# Side-chain changes in a minibinder against an archaeal dephospho-CoA kinase

The binder covers a lysine-rich edge strand and the neighboring helix of the GTP-dependent dephospho-CoA kinase from an Altiarchaeales archaeon. Nonpolar side chains lie between strand and helix, with charged ones around them. All structures and binding effects described here are computed, and none is an experimental measurement.

Target sequence: MGLTLTDKLRVELKKPLGEVVLNPLDAGEYDTIVCVGDKASSTFIESGFKPKIIVYDGKTAREEIGVSDSIKNYRAKKVSIKNEAGRLNAESFEVFNIAFSDDKPTKIFVEGEEDLLALAAIDKAPDEALIVYGQPGAGLVLVETKKEIKRRVRQIIKEMTEYGHRSG

Starting binder, 79 residues: QKKKYSPPALIYDDEDDDVIVIGRADGKLVTVRANLKGSEELKKLYERADELWEDKDASEEELEEAISELIDAIIEAQQ

Predicted starting complex, target first:
């Protein structure tokens, strides 16, 4: 069982959830950093950050420029997960629970679309963690997981609809 | 025939050779854990599932079969 976006939420989530930056070094210091997306992940690793969790998808595994090497060589527990576009599967939340509880970093390979995994990351993150994801054409979005944004994300998750329900 | 577990998640710790597999059976999540050290069978099953996950040409059915075989082998090894 999983969750899917409504049309209303698709429009609302086009707006970035946090500050948009071009330079990863504009991020401050955080004990816990999560990077969602191949570009966000490779950019932060190559800039010297040590993300607790990185999320990348197989669709960009054939990009030749830098991204695959820094992610491939990042020493972390490897997680593989499937997540269809516009959806958020229940196992994604459990994966983040496990990853945040571990004292070792985790890298999550996603078959499908990773965009909505940022919502699961914000929901499960400790307070004052940094969640980073890419904004196409604009830069990197920085989200500090303070109580207000976690509350908003949890409200968004409650408004999503369940999919895969079948009687019988 | 439908596989017992879908859709799965694989978690692997290469420092300790620990694996966690999360699968779905009958609408519920099933989580199994194993250490791969000293078991060539479990290691091969993990590597097969991992390769299929990144293989764009692999069908969903091939991946589900590999994951179910890994889960079954982990459960059997614990008995």

Target residues are always marked as such; all others belong to the binder. The binder's first strand pairs with the edge strand through backbone hydrogen bonds from L10 to target S80 and from Y12 to target K78, while I11 rests on target V79 and I98. The second and third strands cover the target helix, W53 lies against target S80, I81 and F109, and several acidic residues meet basic partners.

Each mutant is compared with the reference, the best design up to that point, beginning with the starting binder.

## 1. E54->R and E60->S

E54 forms a salt bridge with target K78 and touches target F109, while E60 pairs with target K82. By the model, the mutant is about as likely to bind as the reference, which is kept. Neither new residue holds a steady contact, and W53 gains one with target K82. The two salt bridges appear dispensable, perhaps because water competes for exposed charges.

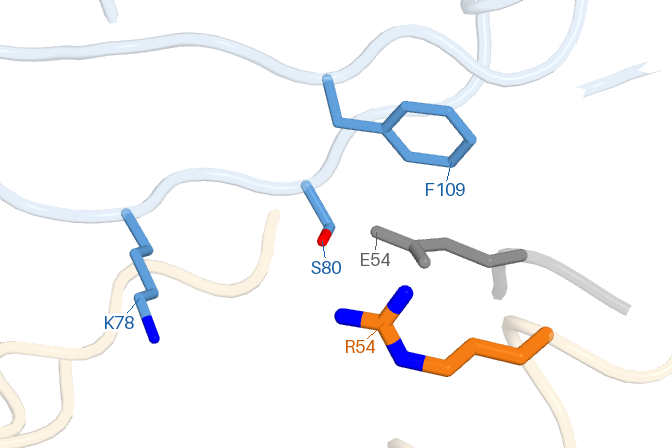
E54->R near target K78, S80 and F109, with the old side chain gray, the new one orange and target residues blue. Here and below, any dashes link polar atoms that lie close in one sampled model; a bond that most other predictions lack is treated as absent in the text.

## 2. E15->Q and D50->H

E15 pairs with target R75 and K104, and D50 with target K78. The calculation is essentially indifferent to these changes, so the reference stands. Q15 only grazes target R75 and H50 has no lasting partner, while L29 reaches target A90 and W53 reaches target K82. Either the lost salt bridges contribute little or the added packing offsets them.

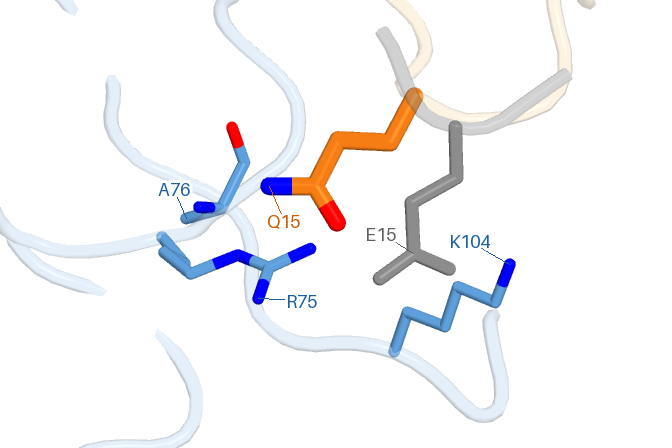
E15->Q beside target R75, A76 and K104.

## 3. P7->N and D16->L

Both positions lie in loops, where P7 has no stable target contact and D16 pairs with target K104. The mutant is strongly favored by the calculation and becomes the reference. N7 rests against target E91, and L16 merely brushes target K104. The new contact, or a backbone freed from proline's ring, may help, but neither change is tested alone.

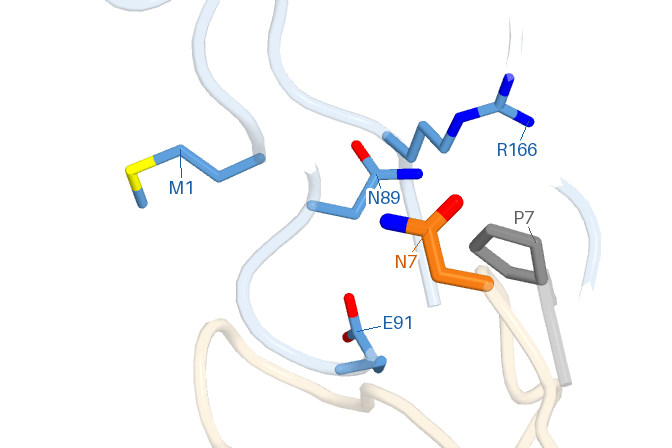
P7->N with target M1, N89, E91 and R166.

## 4. P8->D and S59->D

P8 lightly touches target S80, I81 and K82 just ahead of the pairing strand; S59, in another loop, has no steady partner. The changes are computed to be highly unfavorable and are dropped. The binder can no longer be placed reliably on the target. Proline may shape the entry to the strand, though no contacts are available to confirm this.

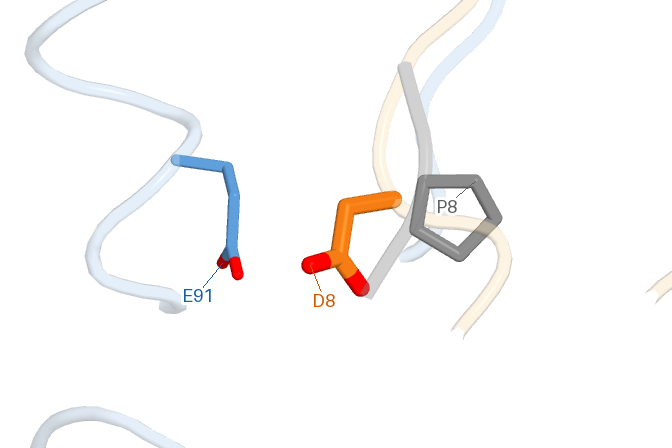
P8->D shown with target E91.

## 5. L16->M and L63->V

L16 grazes target K104, and L63, on the second helix, grazes target K82. The calculation rates the mutant about level with the reference, which remains. Neither M16 nor V63 keeps a persistent contact, suggesting that these marginal contacts add little at this stage.

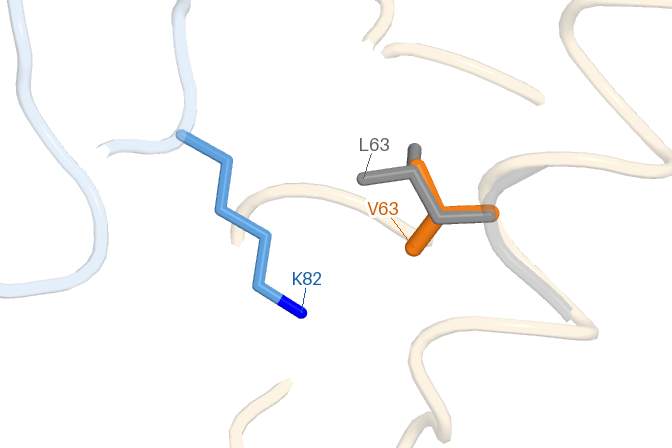
L63->V next to target K82.

## 6. A9->G and D26->E

A9, on the first strand, makes slight contact with target S80, I81 and V95, as loop residue D26 does with target G168. The model finds this mutant much less likely to bind, and it is set aside. No dependable bound arrangement emerges. Glycine's flexibility and missing methyl group could loosen the pairing strand, although D26->E may also contribute.

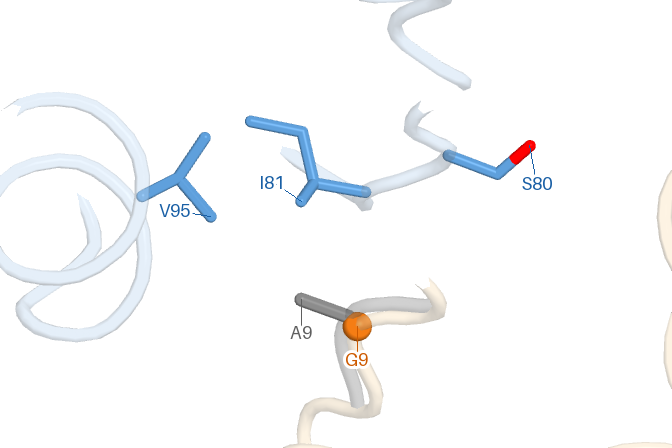
A9->G near target S80, I81 and V95.

## 7. L10->M and Y12->R

L10 and Y12 supply the backbone hydrogen bonds to target S80 and K78. The calculation strongly disfavors the mutant, leaving the reference in place. M10 loses its bond. R12 keeps its own but sets a positive charge against target K78, which also loses its salt bridge to D50. Frayed strand pairing and charge repulsion are both plausible causes.

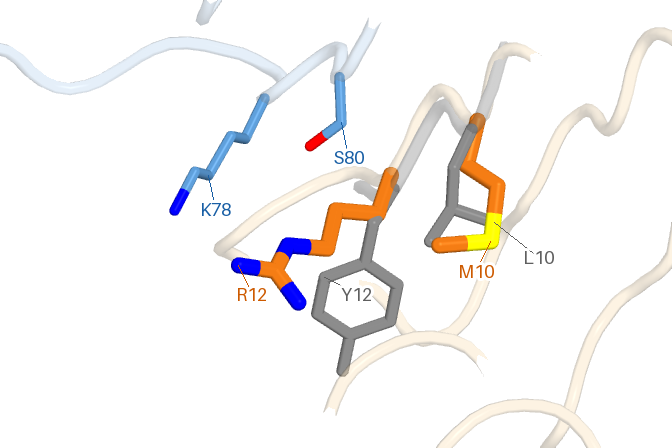
Y12->R and L10->M opposite target K78 and S80.

## 8. D13->N, L29->D and W53->Q

D13 lies against target K77 and pairs with target K104, L29 rests on target E91, and W53 covers target S80, I81 and F109. This combination is far less likely to bind, by the model, and is discarded. Its position on the target is uncertain. It removes a complementary charge, puts an acid near target E91 and makes a packing residue polar, any of which could be responsible.

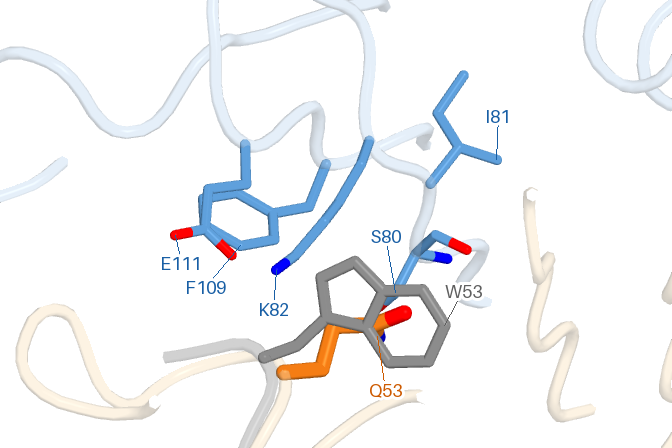
W53->Q, overlaid on the earlier design's pose, with target S80, I81, K82, F109 and E111.

## 9. K4->S and D50->E

K4, near the binder's N-terminus, brushes target G168, and D50, on the first helix, pairs with target K78. The changes are computed to be unfavorable and are not kept. S4 has no regular partner, while the longer E50 preserves the salt bridge. These small contact differences do not explain the result.

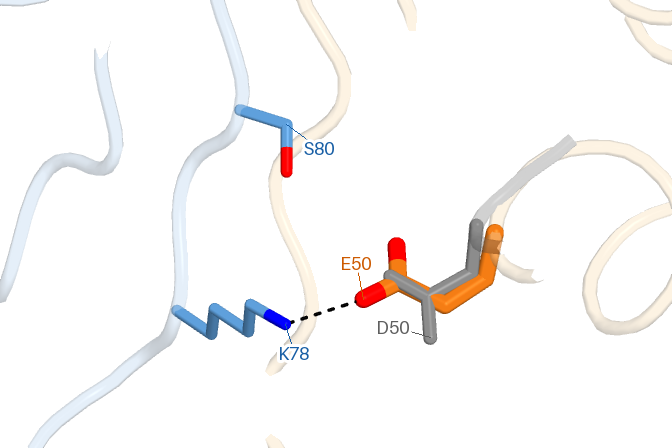
D50->E beside target K78 and S80.

## 10. L10->Y and Y12->N

In the reference, the backbones of L10 and Y12 pair with target S80 and K78. The mutant is heavily disfavored by the calculation and goes no further. The model yields no trustworthy complex. Side chains can matter even where the backbone makes the bonds: asparagine is a poor strand former, and tyrosine may crowd position 10.

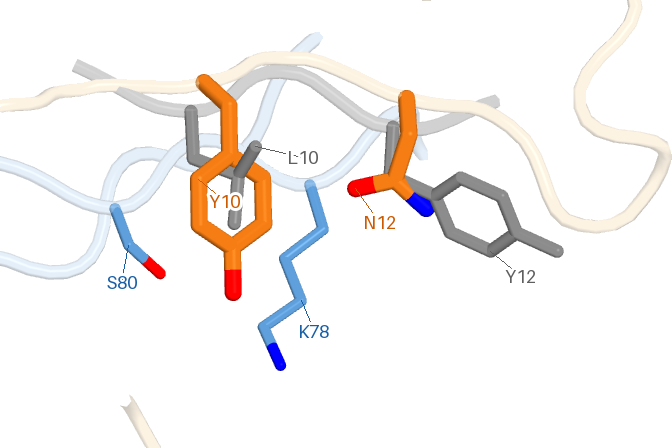
L10->Y and Y12->N across from target K78 and S80.

## 11. W53->L and E54->H

On the first helix, W53 covers target S80, I81 and F109, and E54 pairs with target K78. By the model, the mutant is much more likely to bind, and it becomes the reference. L53 sits against target S80, I81 and K82, while H54 takes over target F109. D50 trades target K78 for a hydrogen bond to target S80, D14 picks up that lysine, and the L52 backbone bonds to target K82. The smaller leucine may let the helix settle closer while histidine supplies a ring for packing, but their contributions cannot be separated.

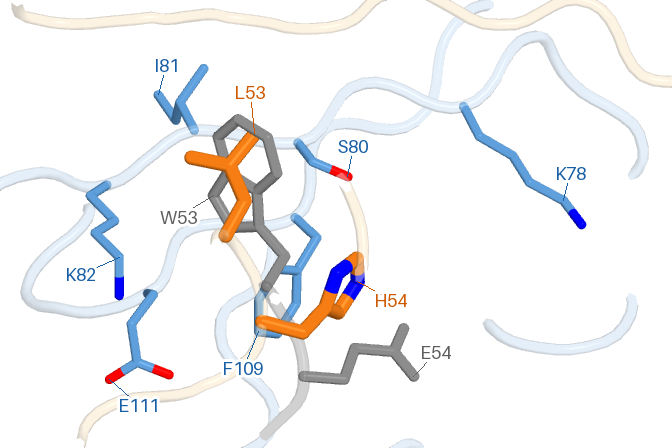
W53->L and E54->H with target K78, S80, I81, K82, F109 and E111.

## 12. D13->W, G23->H and D50->L

D13 contacts target K77 and K104, G23 on the second strand skims target E91, and D50 hydrogen-bonds to target S80. The set is computed to be very unfavorable, so the reference is retained. No reliable placement is found. Losing two polar interactions is a possible cause, as is added bulk at all three sites.

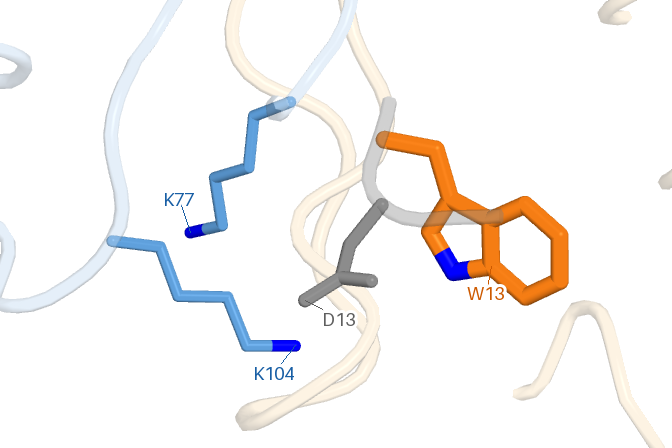
D13->W, superimposed on the earlier design's pose, near target K77 and K104.

## 13. D13->P and L53->Q

D13 touches target K77 and bridges to target K104, while L53 lies on target S80, I81 and K82. The model makes this mutant far less likely to bind, and it is dropped. Its bound geometry is unresolved. Proline removes the charge and may distort the strand's end, and glutamine is probably a poor substitute for nonpolar packing.

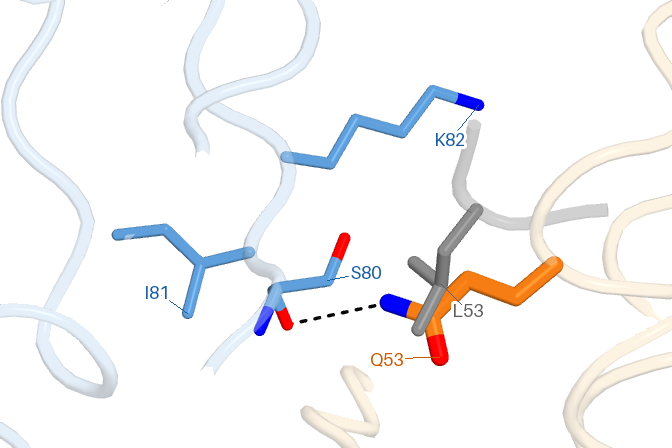
L53->Q beside target S80, I81 and K82.

## 14. R24->T, D26->G and E61->K

R24, on the second strand, forms a salt bridge with target E91; D26 and E61 have no steady target contacts. The mutant is favored by the calculation and is carried forward as the reference. T24 hydrogen-bonds to target E91 through both backbone and side chain, and L29 gains contact with target A90. G26 and K61 remain without partners. Short threonine may draw the sheet toward the target helix, though the other changes could act through the binder's fold.

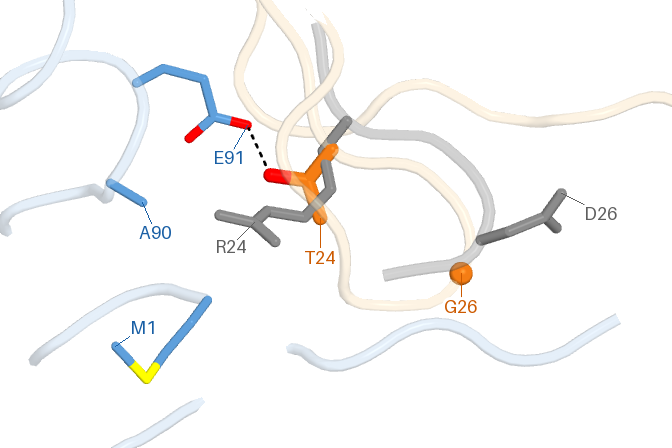
R24->T and D26->G near target M1, A90 and E91.

## 15. K4->L, I20->Y and E64->T

I20, on the second strand, rests on target I98, whereas K4 and E64 make no lasting contact. The mutant is less likely to bind, by the model, and is not adopted. Y20 only grazes target K77 and I98, and L4 and T64 gain no partners. Tyrosine probably fits this nonpolar spot less well than compact isoleucine.

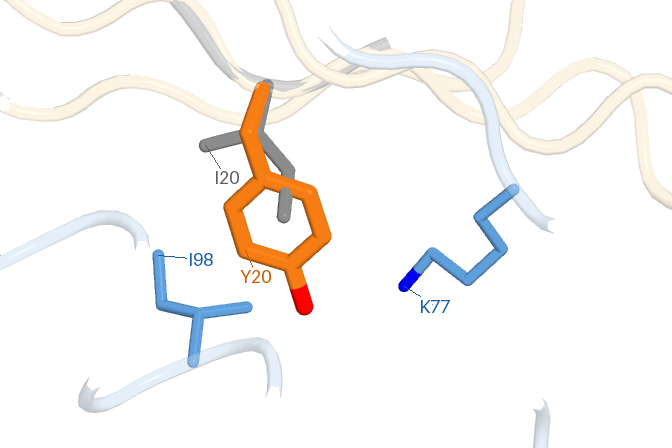
I20->Y with target K77 and I98.

## 16. D13->Y, L16->S and K56->H

D13 engages target K77 and K104, L16 brushes target K104, and loop residue K56 lies against target E111. The calculation strongly disfavors these changes, and the reference holds. The model cannot settle on a bound position. Loss of the D13 salt bridge would fit mutants 8, 12 and 13 as well, although each carries other changes.

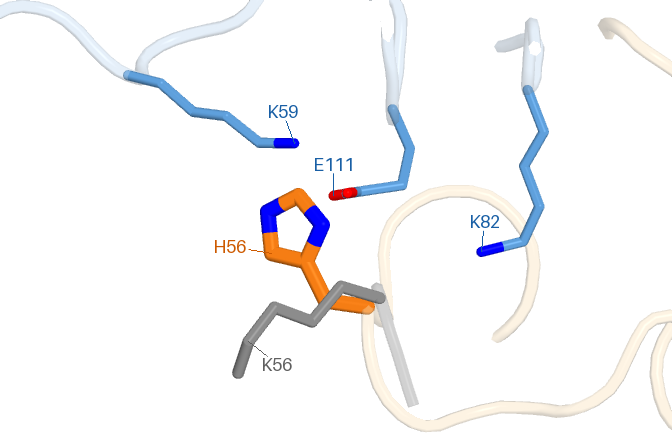
K56->H, laid onto the earlier design's pose, with target K59, K82 and E111.

## 17. Y12->E, G23->Y and K56->L

Y12 pairs with the backbone of target K78, G23 skims target E91, and K56 contacts target E111. The combination is computed to be unfavorable and is left behind. E12 keeps the backbone bond, Y23 adds little, and L56 touches target R62 and E111. However, L52, D55 and L63 all lose their hold on target K82, and E60 approaches the like charge of target E84. That rearrangement may account for the decline.

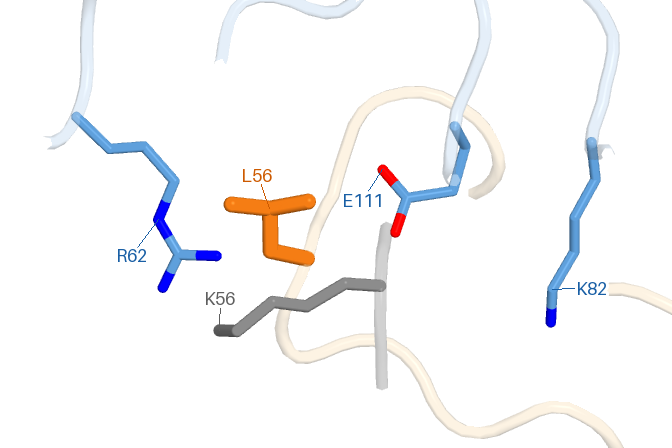
K56->L among target R62, K82 and E111.

## 18. D14->E and L53->D

D14 pairs with target K78, and L53 covers target S80, I81 and K82. By the model, the mutant is much less likely to bind, so the reference is unchanged. D53 gains a salt bridge and a backbone hydrogen bond to target K82, and I11, I22 and H54 add contacts. Yet E14 loses its salt bridge, N7 leaves target N89, and both L10 and D50 lose their bonds to target S80. The new charge pair seemingly cannot make up for disturbed packing and strand pairing.

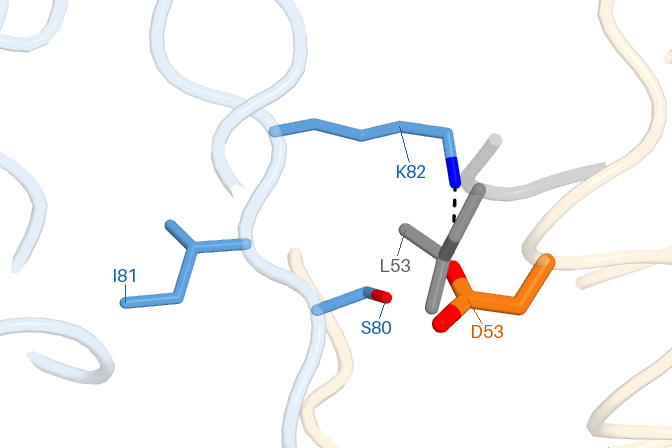
L53->D against target S80, I81 and K82.

## The final design and what the target favors

The best design is mutant 14, which carries P7->N, D16->L, R24->T, D26->G, W53->L, E54->H and E61->K. The calculation strongly favors it over the starting binder, and its interface is predicted with confidence.

Final sequence: QKKKYSNPALIYDDELDDVIVIGTAGGKLVTVRANLKGSEELKKLYERADELLHDKDASEKELEEAISELIDAIIEAQQ

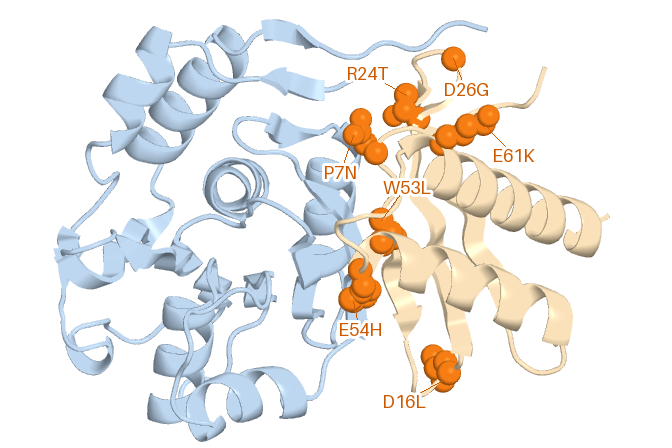
The final complex, with the target pale blue, the binder pale orange and side chains that differ from the start as orange spheres.

Because every mutant combines changes, preferences at single positions are inferences. The predictions favor an intact first strand, with L10 and Y12 paired to target S80 and K78. Around it they favor aliphatic side chains: I11 and I20 on target I98, I22 and L29 on the target helix, and L53 on the edge strand, accompanied by H54 on target F109. Short polar residues suit the rim, with N7 at target N89, T24 at target E91 and D50 at target S80, while the L52 and D55 backbones hold target K82.

Among the charges, the predictions best support keeping D13 beside target K104; the starting salt bridges at positions 15, 16, 50, 54 and 60 appear replaceable. They weigh against polar residues at position 53, a bulky ring at 20, a positive charge at 12, replacing P8, and poor strand formers along the paired edge.